# Side-chain replacements in a minibinder against a Streptomyces DsbA family protein

The target is a DsbA family protein from Streptomyces.

Target sequence: MSESTTPASPVVLEAWFDLQCPDCFKALDDVRALREKYGERVDVQLRHFPLAKHKHAYAAAQAAEEAFAQGRGWAYAEALLARTEELGERGEPVLLEVARELGLDAEEFDTALIDGRHLLTVDADEAEGKAVKVTGTPTYVIGGERLDGGQSQDGLRARIEEIADRLLAGA

Starting binder sequence: RPALADLPPDSPEAFAQASYDATRAGVAVRLARQGAEVDLEAVRRVLEIGRDYFAGQGEDSFVRRADKRLERWEEARREAQ

Structure prediction before any mutation:
């Protein structure tokens, strides 16, 4: 029997988020709608862009990467984004509370923050985001186009869908 | 990245920078325990600067994390003997 072919790669939608950013919480409506529409044909990837003005965003990004390693990354990111004011006020305890609420290994979370195992991922994301001119969050990148998601308008999701449909048709 | 000493100490930027520096020091400790050649005395100074900064900010959880990093630093130092 011949070896089966690999399925076509999904269209990648990069969501450049700061996990202490209230606008990124609002952006989850678009992320959810896009996932419902495209399923696995569009891979919505969290890309870290922690803003210097948000004192806990860098730690939150590392925590989200640990949640991805434990298989619940987007569930963690969404739960944390629902608590941005609390994260800003209370810091690290919120990161561990969300992990526990999701049934994750909170001791492994604490260890990951101590030993910096996700530092390079977050650092590389931040550097790449600056290189492609991400200047605020949320920002989307799809098909080589950078879209400023700080604009709360209907046209943004429609533009993302237009690009995704084009890329899927060309696959 | 700006140096921590060059930032207003009560600014969120200073806190973010101190957190980044402490995390890089934690990475250095982890790599040393895995056999990499690391300037452990330089790493200890970064950890102590960060700990003092977080203590001055009243951030108990970050002080606790700094203490955990210093414990791991001490283990790395002993392993290098």
């Amino acid at each position: 029997m011949s070896e089966s072919t690999t399925p076509a790669s999904p269209v990648v939608l990069e969501a450049w988020f700061d996990l202490q950013c209230p606008d990124c919480f609002k952006a989850l409506d678009d992320v959810r709608a896009l996932r419902e529409k495209y399923g696995e044909r569009v891979d919505v990837q969290l890309r870290h862009f922690p803003l210097a003005k948000h004192k806990h965003a860098y730690a939150a990004a590392q925590a989200a990467e640990e949640a991805f390693a434990q298989g619940r990354g987007w569930a963690y990111a969404e739960a944390l984004l629902a608590r941005t004011e609390e994260l800003g006020e209370r810091g690290e305890p919120v990161l561990l509370e969300v992990a526990r609420e999701l049934g994750l290994d909170a001791e492994e979370f604490d260890t990951a923050l101590i030993d910096g195992r996700h530092l390079l991922t977050v650092d590389a994301d931040e550097a790449e985001g600056k290189a492609v001119k991400v200047t605020g969050t949320p920002t989307y990148v799809i098909g080589g186009e950078r879209l400023d998601g700080g604009q709360s308008q209907d046209g943004l999701r429609a533009r993302i869908e237009e690009i995704a449909d084009r890329l899927l048709a060309g696959a | 990245r700006p140096a921590l000493a060059d930032l207003p100490p009560d600014s969120p930027e200073a806190f973010a920078q101190a957190s980044y520096d402490a995390t890089r020091a934690g990475v250095a400790v982890r790599l040393a325990r895995q056999g990499a050649e690391v300037d452990l005395e330089a790493v200890r100074r970064v950890l102590e600067i960060g700990r003092d900064y977080f203590a001055g900010q009243g951030e108990d959880s970050f002080v606790r994390r700094a203490d955990k990093r210093l414990e791991r630093w001490e283990e790395a130092r002993r392993e290098a003997q």

Every structure and every shift in binding described here comes from prediction, not from measurement.

## Trial 1: Arg30→Gln

Arg30, on helix 1 of the binder, rests against target Asp115 and hydrogen-bonds to its backbone. The predicted verdict on Arg30→Gln is essentially unchanged binding, so the starting design remains the parent sequence.

Gln30 still touches Asp115 but lacks the hydrogen bond, while binder Arg72 forms a salt bridge to the same aspartate. Either the original bond contributes little or the new bridge makes up for it.

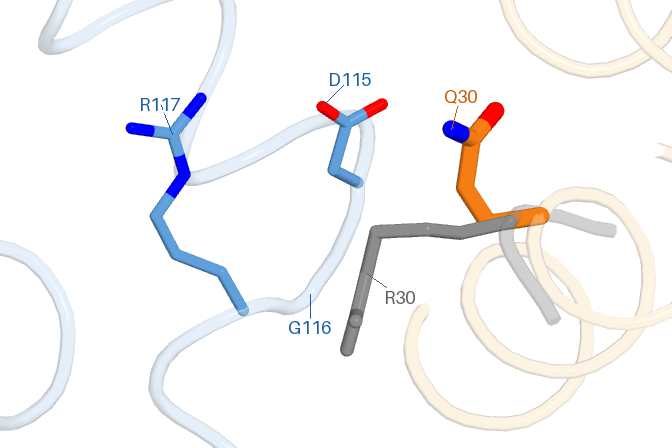
Arg30→Gln beside target Asp115, Gly116 and Arg117, with the old side chain in gray, the new one in orange and target residues in blue. Here and below, any dashes link polar atoms that lie close in one sampled model; the discussion ignores those that don't recur across predictions.

## Trial 2: Ala28→Arg + Arg30→Leu

Both positions lie on binder helix 1, where Ala28 has no lasting contact with the target and Arg30 meets target Asp115. The binder with Ala28→Arg + Arg30→Leu is predicted to underperform the parent sequence by a wide margin, and the pair is dropped.

The variant cannot be placed reliably on the target, so there are no contacts to interpret. A long, charged arginine may fit poorly in the space of an alanine, but the effects of the two replacements cannot be separated.

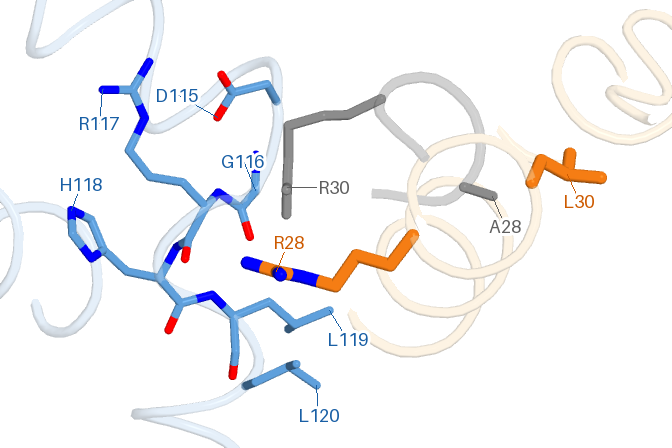
Ala28→Arg + Arg30→Leu, overlaid on the pose of the parent sequence, near target Asp115 through Leu120.

## Trial 3: Arg30→Tyr

An aromatic ring replaces the binder arginine that bonds to the backbone of target Asp115. Following Arg30→Tyr, the modelled complex is about as stable as before, and the parent sequence stands.

Tyr30 lies against Asp115 without the hydrogen bond, and binder Arg72 again pairs with that aspartate. Position 30 appears to accept side chains of quite different shapes.

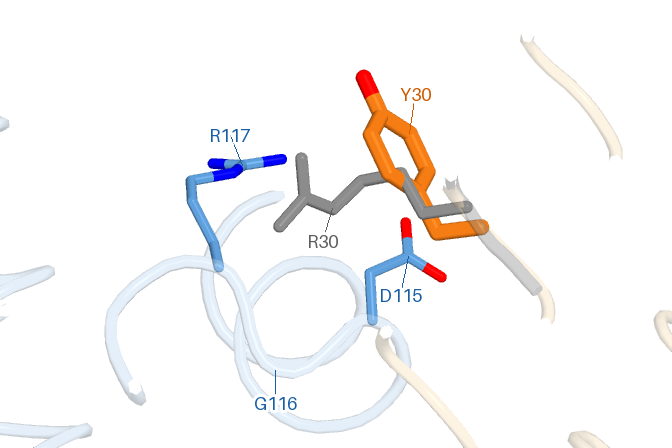
Arg30→Tyr with target Asp115, Gly116 and Arg117.

## Trial 4: Arg69→Leu

Arg69, on binder helix 3, hydrogen-bonds to the backbone of target Leu113 and Ile114 and leans on Ile114. For Arg69→Leu, the computed binding call is weakened relative to the parent sequence, so Arg69 stays.

Leu69 only grazes Ile114. Binder Arg65 loses touch with target Leu113, although binder Thr23 gains a hydrogen bond to target Gln62. Backbone carbonyls near the end of a helix are often free to accept hydrogen bonds, and leucine's inability to donate to them probably explains the loss.

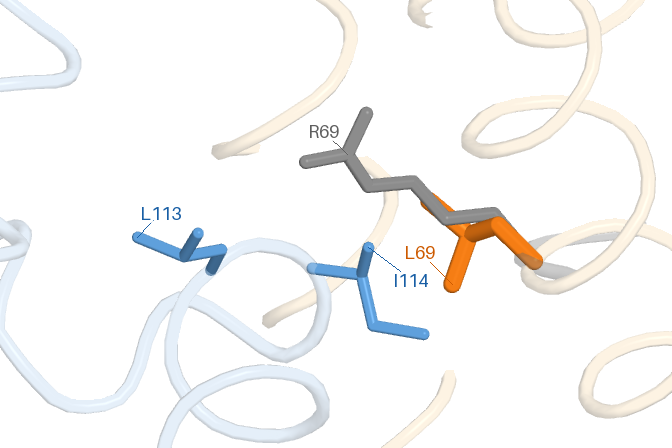
Arg69→Leu next to target Leu113 and Ile114.

## Trial 5: Pro12→Gln + Val27→Lys

On binder helix 1, Pro12 touches target Lys53, and Val27 sits against target Gly116 and Leu119. The predicted verdict on Pro12→Gln + Val27→Lys is sharply reduced binding, and neither replacement is kept.

No dependable bound arrangement emerges. Lysine may be unwelcome beside the target's nonpolar Leu119 and positive Arg117, or losing proline may alter the start of the binder helix. Either replacement, or both, could be responsible.

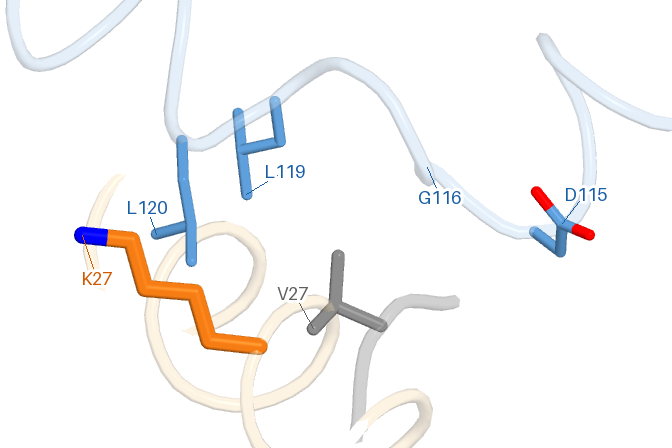
Val27→Lys, overlaid on the pose of the parent sequence, with target Asp115, Gly116, Leu119 and Leu120.

## Trial 6: Arg24→Val

Arg24, on binder helix 1, lies against target Leu119. The binder with Arg24→Val is expected to roughly match the parent sequence, which is retained.

The shorter valine hardly reaches Leu119. Since both the charge and most of the contact go at no evident cost, arginine probably adds little here.

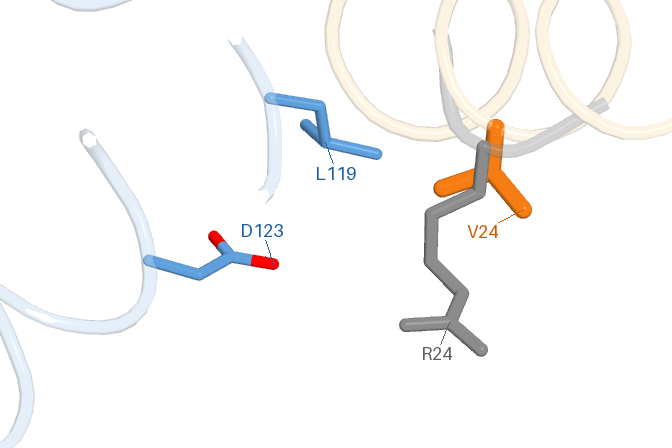
Arg24→Val near target Leu119 and Asp123.

## Trial 7: Ser61→Arg

Ser61, on binder helix 3, hydrogen-bonds to target Glu92. Following Ser61→Arg, the complex is predicted to be about equally stable, and serine stays.

Arg61 settles against target Pro93 and forms no salt bridge with Glu92, while binder Arg65 loses its contact with target Leu113. The gains and losses may cancel. Placing opposite charges near each other does not ensure that they pair.

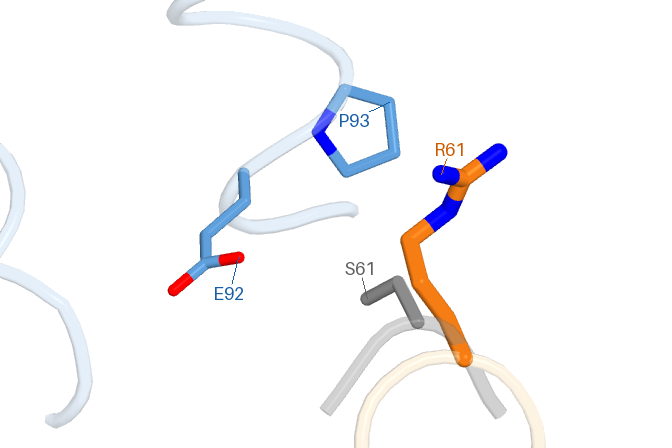
Ser61→Arg beside target Glu92 and Pro93.

## Trial 8: Arg30→Thr

A short, branched side chain takes the place of the binder arginine that reaches target Asp115. The computed call for Arg30→Thr is binding about level with the parent sequence, and the replacement is not adopted.

Thr30 makes only glancing contact with Asp115, and this time no bridge from binder Arg72 appears. This suggests that the hydrogen bond from Arg30 is dispensable even without compensation.

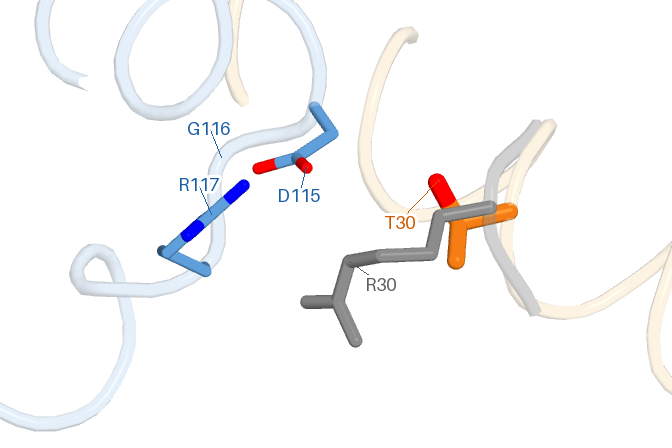
Arg30→Thr alongside target Asp115, Gly116 and Arg117.

## Trial 9: Lys68→Tyr

Lys68, on binder helix 3, rests on target Ile114. The predicted verdict on Lys68→Tyr is reduced binding, so the parent sequence keeps its lysine.

Tyr68 still touches Ile114, but its neighbours lose packing: binder Arg65 against target Glu92 and Leu113, and binder Arg69 against Ile114. The rigid ring likely disturbs a cluster that the flexible lysine accommodates.

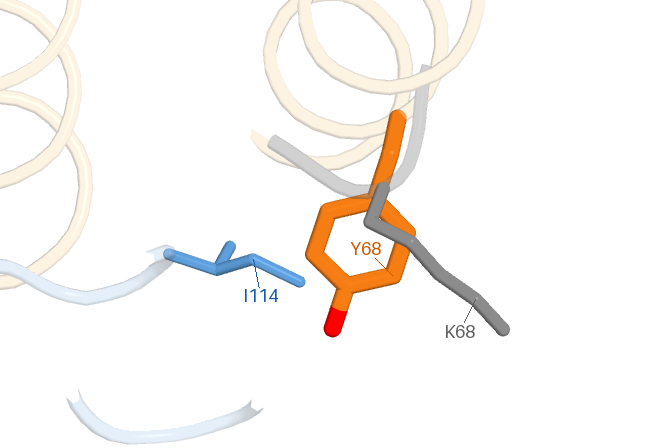
Lys68→Tyr with target Ile114.

## Trial 10: Arg30→His

Histidine puts a compact polar ring where binder Arg30 contacts target Asp115. The binder with Arg30→His about matches the parent sequence in predicted binding, and arginine is retained.

His30 touches Asp115 without bonding to its backbone, and the salt bridge from binder Arg72 appears once more. Together with glutamine, tyrosine and threonine, this points to a tolerant position.

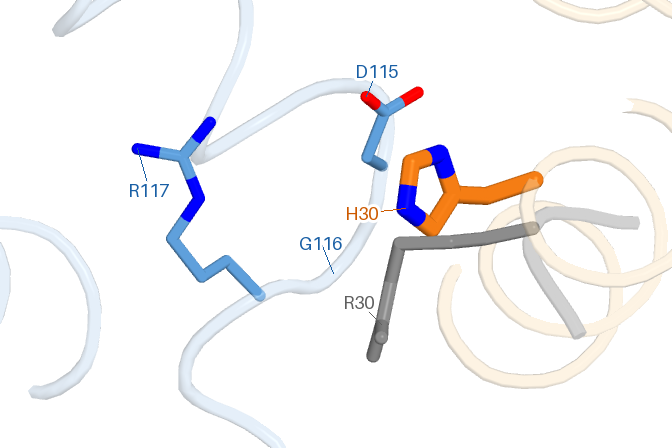
Arg30→His near target Asp115, Gly116 and Arg117.

## Trial 11: Arg24→His + Phe62→Tyr

Arg24 on binder helix 1 touches target Leu119, and Phe62 on helix 3 lies against target His56 and Glu92. Following Arg24→His + Phe62→Tyr, the modelled complex is far more stable, and this variant becomes the parent sequence.

His24 keeps the Leu119 contact and hydrogen-bonds to target Asp123. Tyr62 stays against His56 and hydrogen-bonds to it, but no longer rests on Glu92 in this model. Binder Ala16 now meets target Ala52 and binder Thr23 meets target Tyr58, while binder Tyr20 gives up its contacts with Leu119 and Asp123, including a hydrogen bond to the aspartate.

Each new side chain combines packing with a polar bond, which plausibly explains the gain. Neither is tried alone, so the credit belongs to the pair.

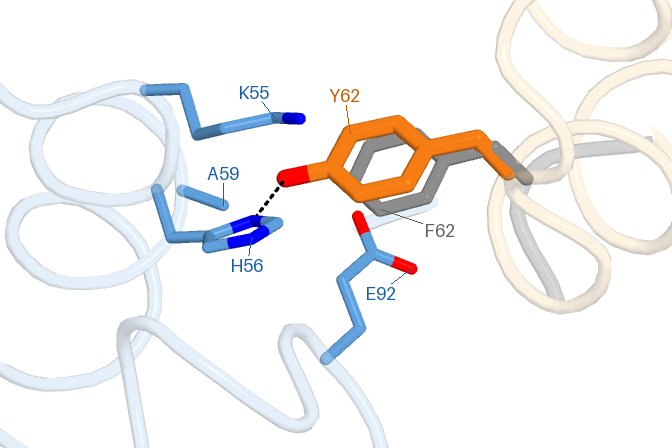
Phe62→Tyr among target Lys55, His56, Ala59 and Glu92.

## Trial 12: Arg1→Leu + Phe15→Arg

Arg1, in the binder's opening loop, forms a salt bridge with target Glu126, and Phe15 on helix 1 lies across target Lys55 and His56. For Arg1→Leu + Phe15→Arg, the computed binding call is greatly weakened relative to the parent sequence, and both are discarded.

Leu1 has no persistent partner on the target, and Arg15 touches Lys55 but not His56. The lost salt bridge, the lost aromatic packing and a positive charge placed beside lysine may all contribute, in unknown shares.

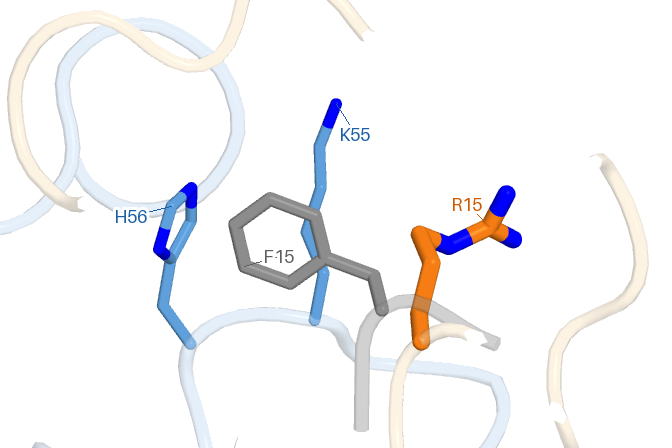
Phe15→Arg beside target Lys55 and His56.

## Trial 13: Ala16→Ser

Ala16, on binder helix 1, touches Ala52 in a target loop. The predicted verdict on Ala16→Ser is improved binding, and serine joins the parent sequence.

Ser16 preserves that contact and adds hydrogen bonds to the backbone of target Ala52 and His54. Its hydroxyl seems small enough to fit the existing space while satisfying the loop's polar backbone groups.

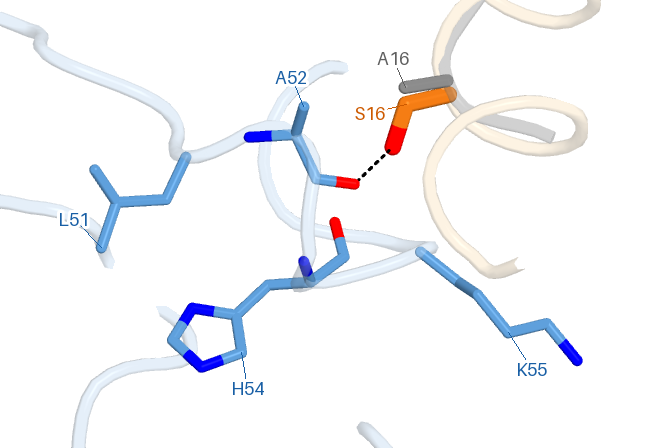
Ala16→Ser with target Leu51, Ala52, His54 and Lys55.

## Trial 14: Glu59→Asp

Glu59, in the binder loop before helix 3, forms a salt bridge with target Lys55. The binder with Glu59→Asp is predicted to perform much like the parent sequence, so glutamate stays.

Asp59, shorter by a methylene group, loses the bridge and only brushes target His56. The bridge may be worth little, as is common for charge pairs exposed to water.

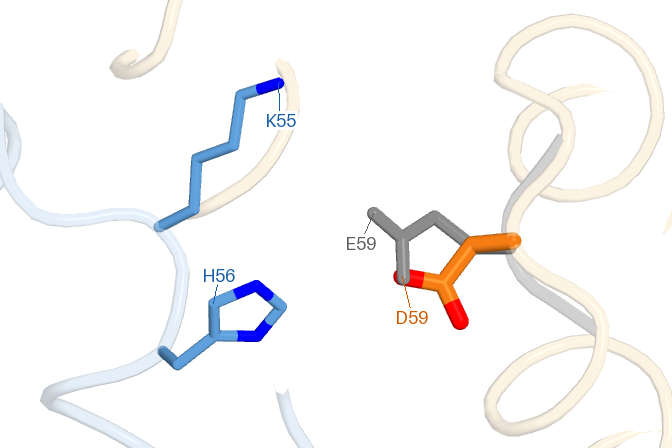
Glu59→Asp near target Lys55 and His56.

## Trial 15: Arg69→Ile

Isoleucine replaces the binder arginine that bonds to the backbone of target Leu113 and Ile114. Following Arg69→Ile, the complex is computed to be less stable, and the parent sequence is unchanged.

Ile69 sits against Ile114, but its side chain cannot hydrogen-bond. Binder Thr23 gains a bond to target Gln62, and at target Glu92, binder Ser61 gains packing while Tyr62 loses the contact it has in the current parent sequence. Leucine and isoleucine both fall short at position 69, suggesting that nonpolar contact cannot substitute for arginine's bonds to the backbone.

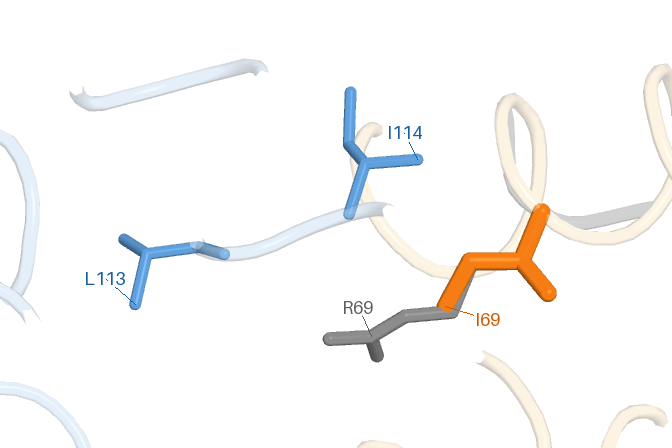
Arg69→Ile beside target Leu113 and Ile114.

## Trial 16: Val27→Tyr

Val27, on binder helix 1, contacts target Gly116 and Leu119. For Val27→Tyr, the predicted binding call is improved relative to the parent sequence, and the replacement is carried forward.

Tyr27 spreads across target Arg117, Leu119 and Leu120. Binder Arg30 trades its backbone hydrogen bond for a salt bridge with target Asp115, though it also comes close to the like charge of Arg117. The ring's wider coverage of a largely nonpolar patch is the likely benefit.

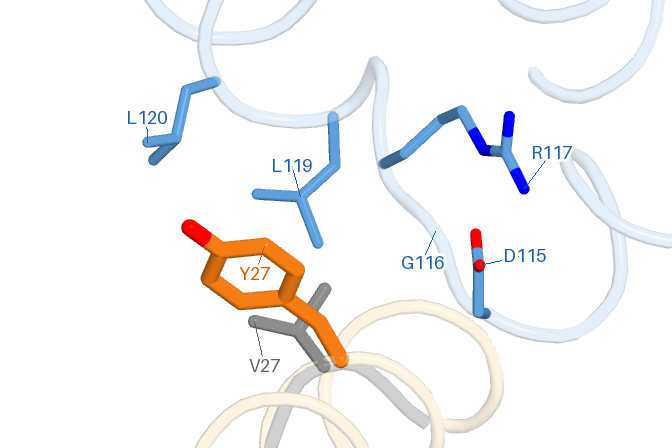
Val27→Tyr with target Asp115, Gly116, Arg117, Leu119 and Leu120.

## The best design and what the predictions favor

The top-ranked design carries Ala16→Ser + Arg24→His + Val27→Tyr + Phe62→Tyr. It is predicted to bind far better than the starting design, and its interface is modelled with confidence.

Final binder sequence: RPALADLPPDSPEAFSQASYDATHAGYAVRLARQGAEVDLEAVRRVLEIGRDYFAGQGEDSYVRRADKRLERWEEARREAQ

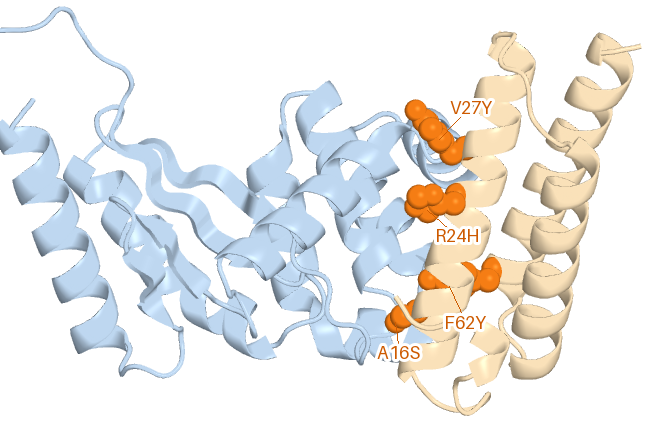
The whole final complex, with the target in pale blue, the binder in pale orange and the side chains that differ from the start as orange spheres.

Along binder helix 1, the predictions favor a small hydroxyl side chain at position 16 for the backbone of target Ala52 and His54, and a broad aromatic one at 27 to cover target Arg117, Leu119 and Leu120. Histidine at 24 and tyrosine at 62 on helix 3 are favored as a pair, hydrogen-bonding to target Asp123 and His56 respectively. The best model also keeps binder Phe15 against target Lys55 and His56, and binder Tyr20 and Thr23 against target Tyr58.

Further along helix 3, they favor arginine at 69 as a donor to the backbone of target Leu113 and Ile114, with flexible Lys68 beside it and Arg65 paired with target Glu92. Binder positions 30, 59 and 61 tolerate the single replacements tried, with no expected gain.

The predictions argue against branched nonpolar side chains at binder position 69 and tyrosine at 68. They also disfavor the variants that add a positive charge at 15, 27 or 28, although each carries a second replacement that may account for some or all of the loss.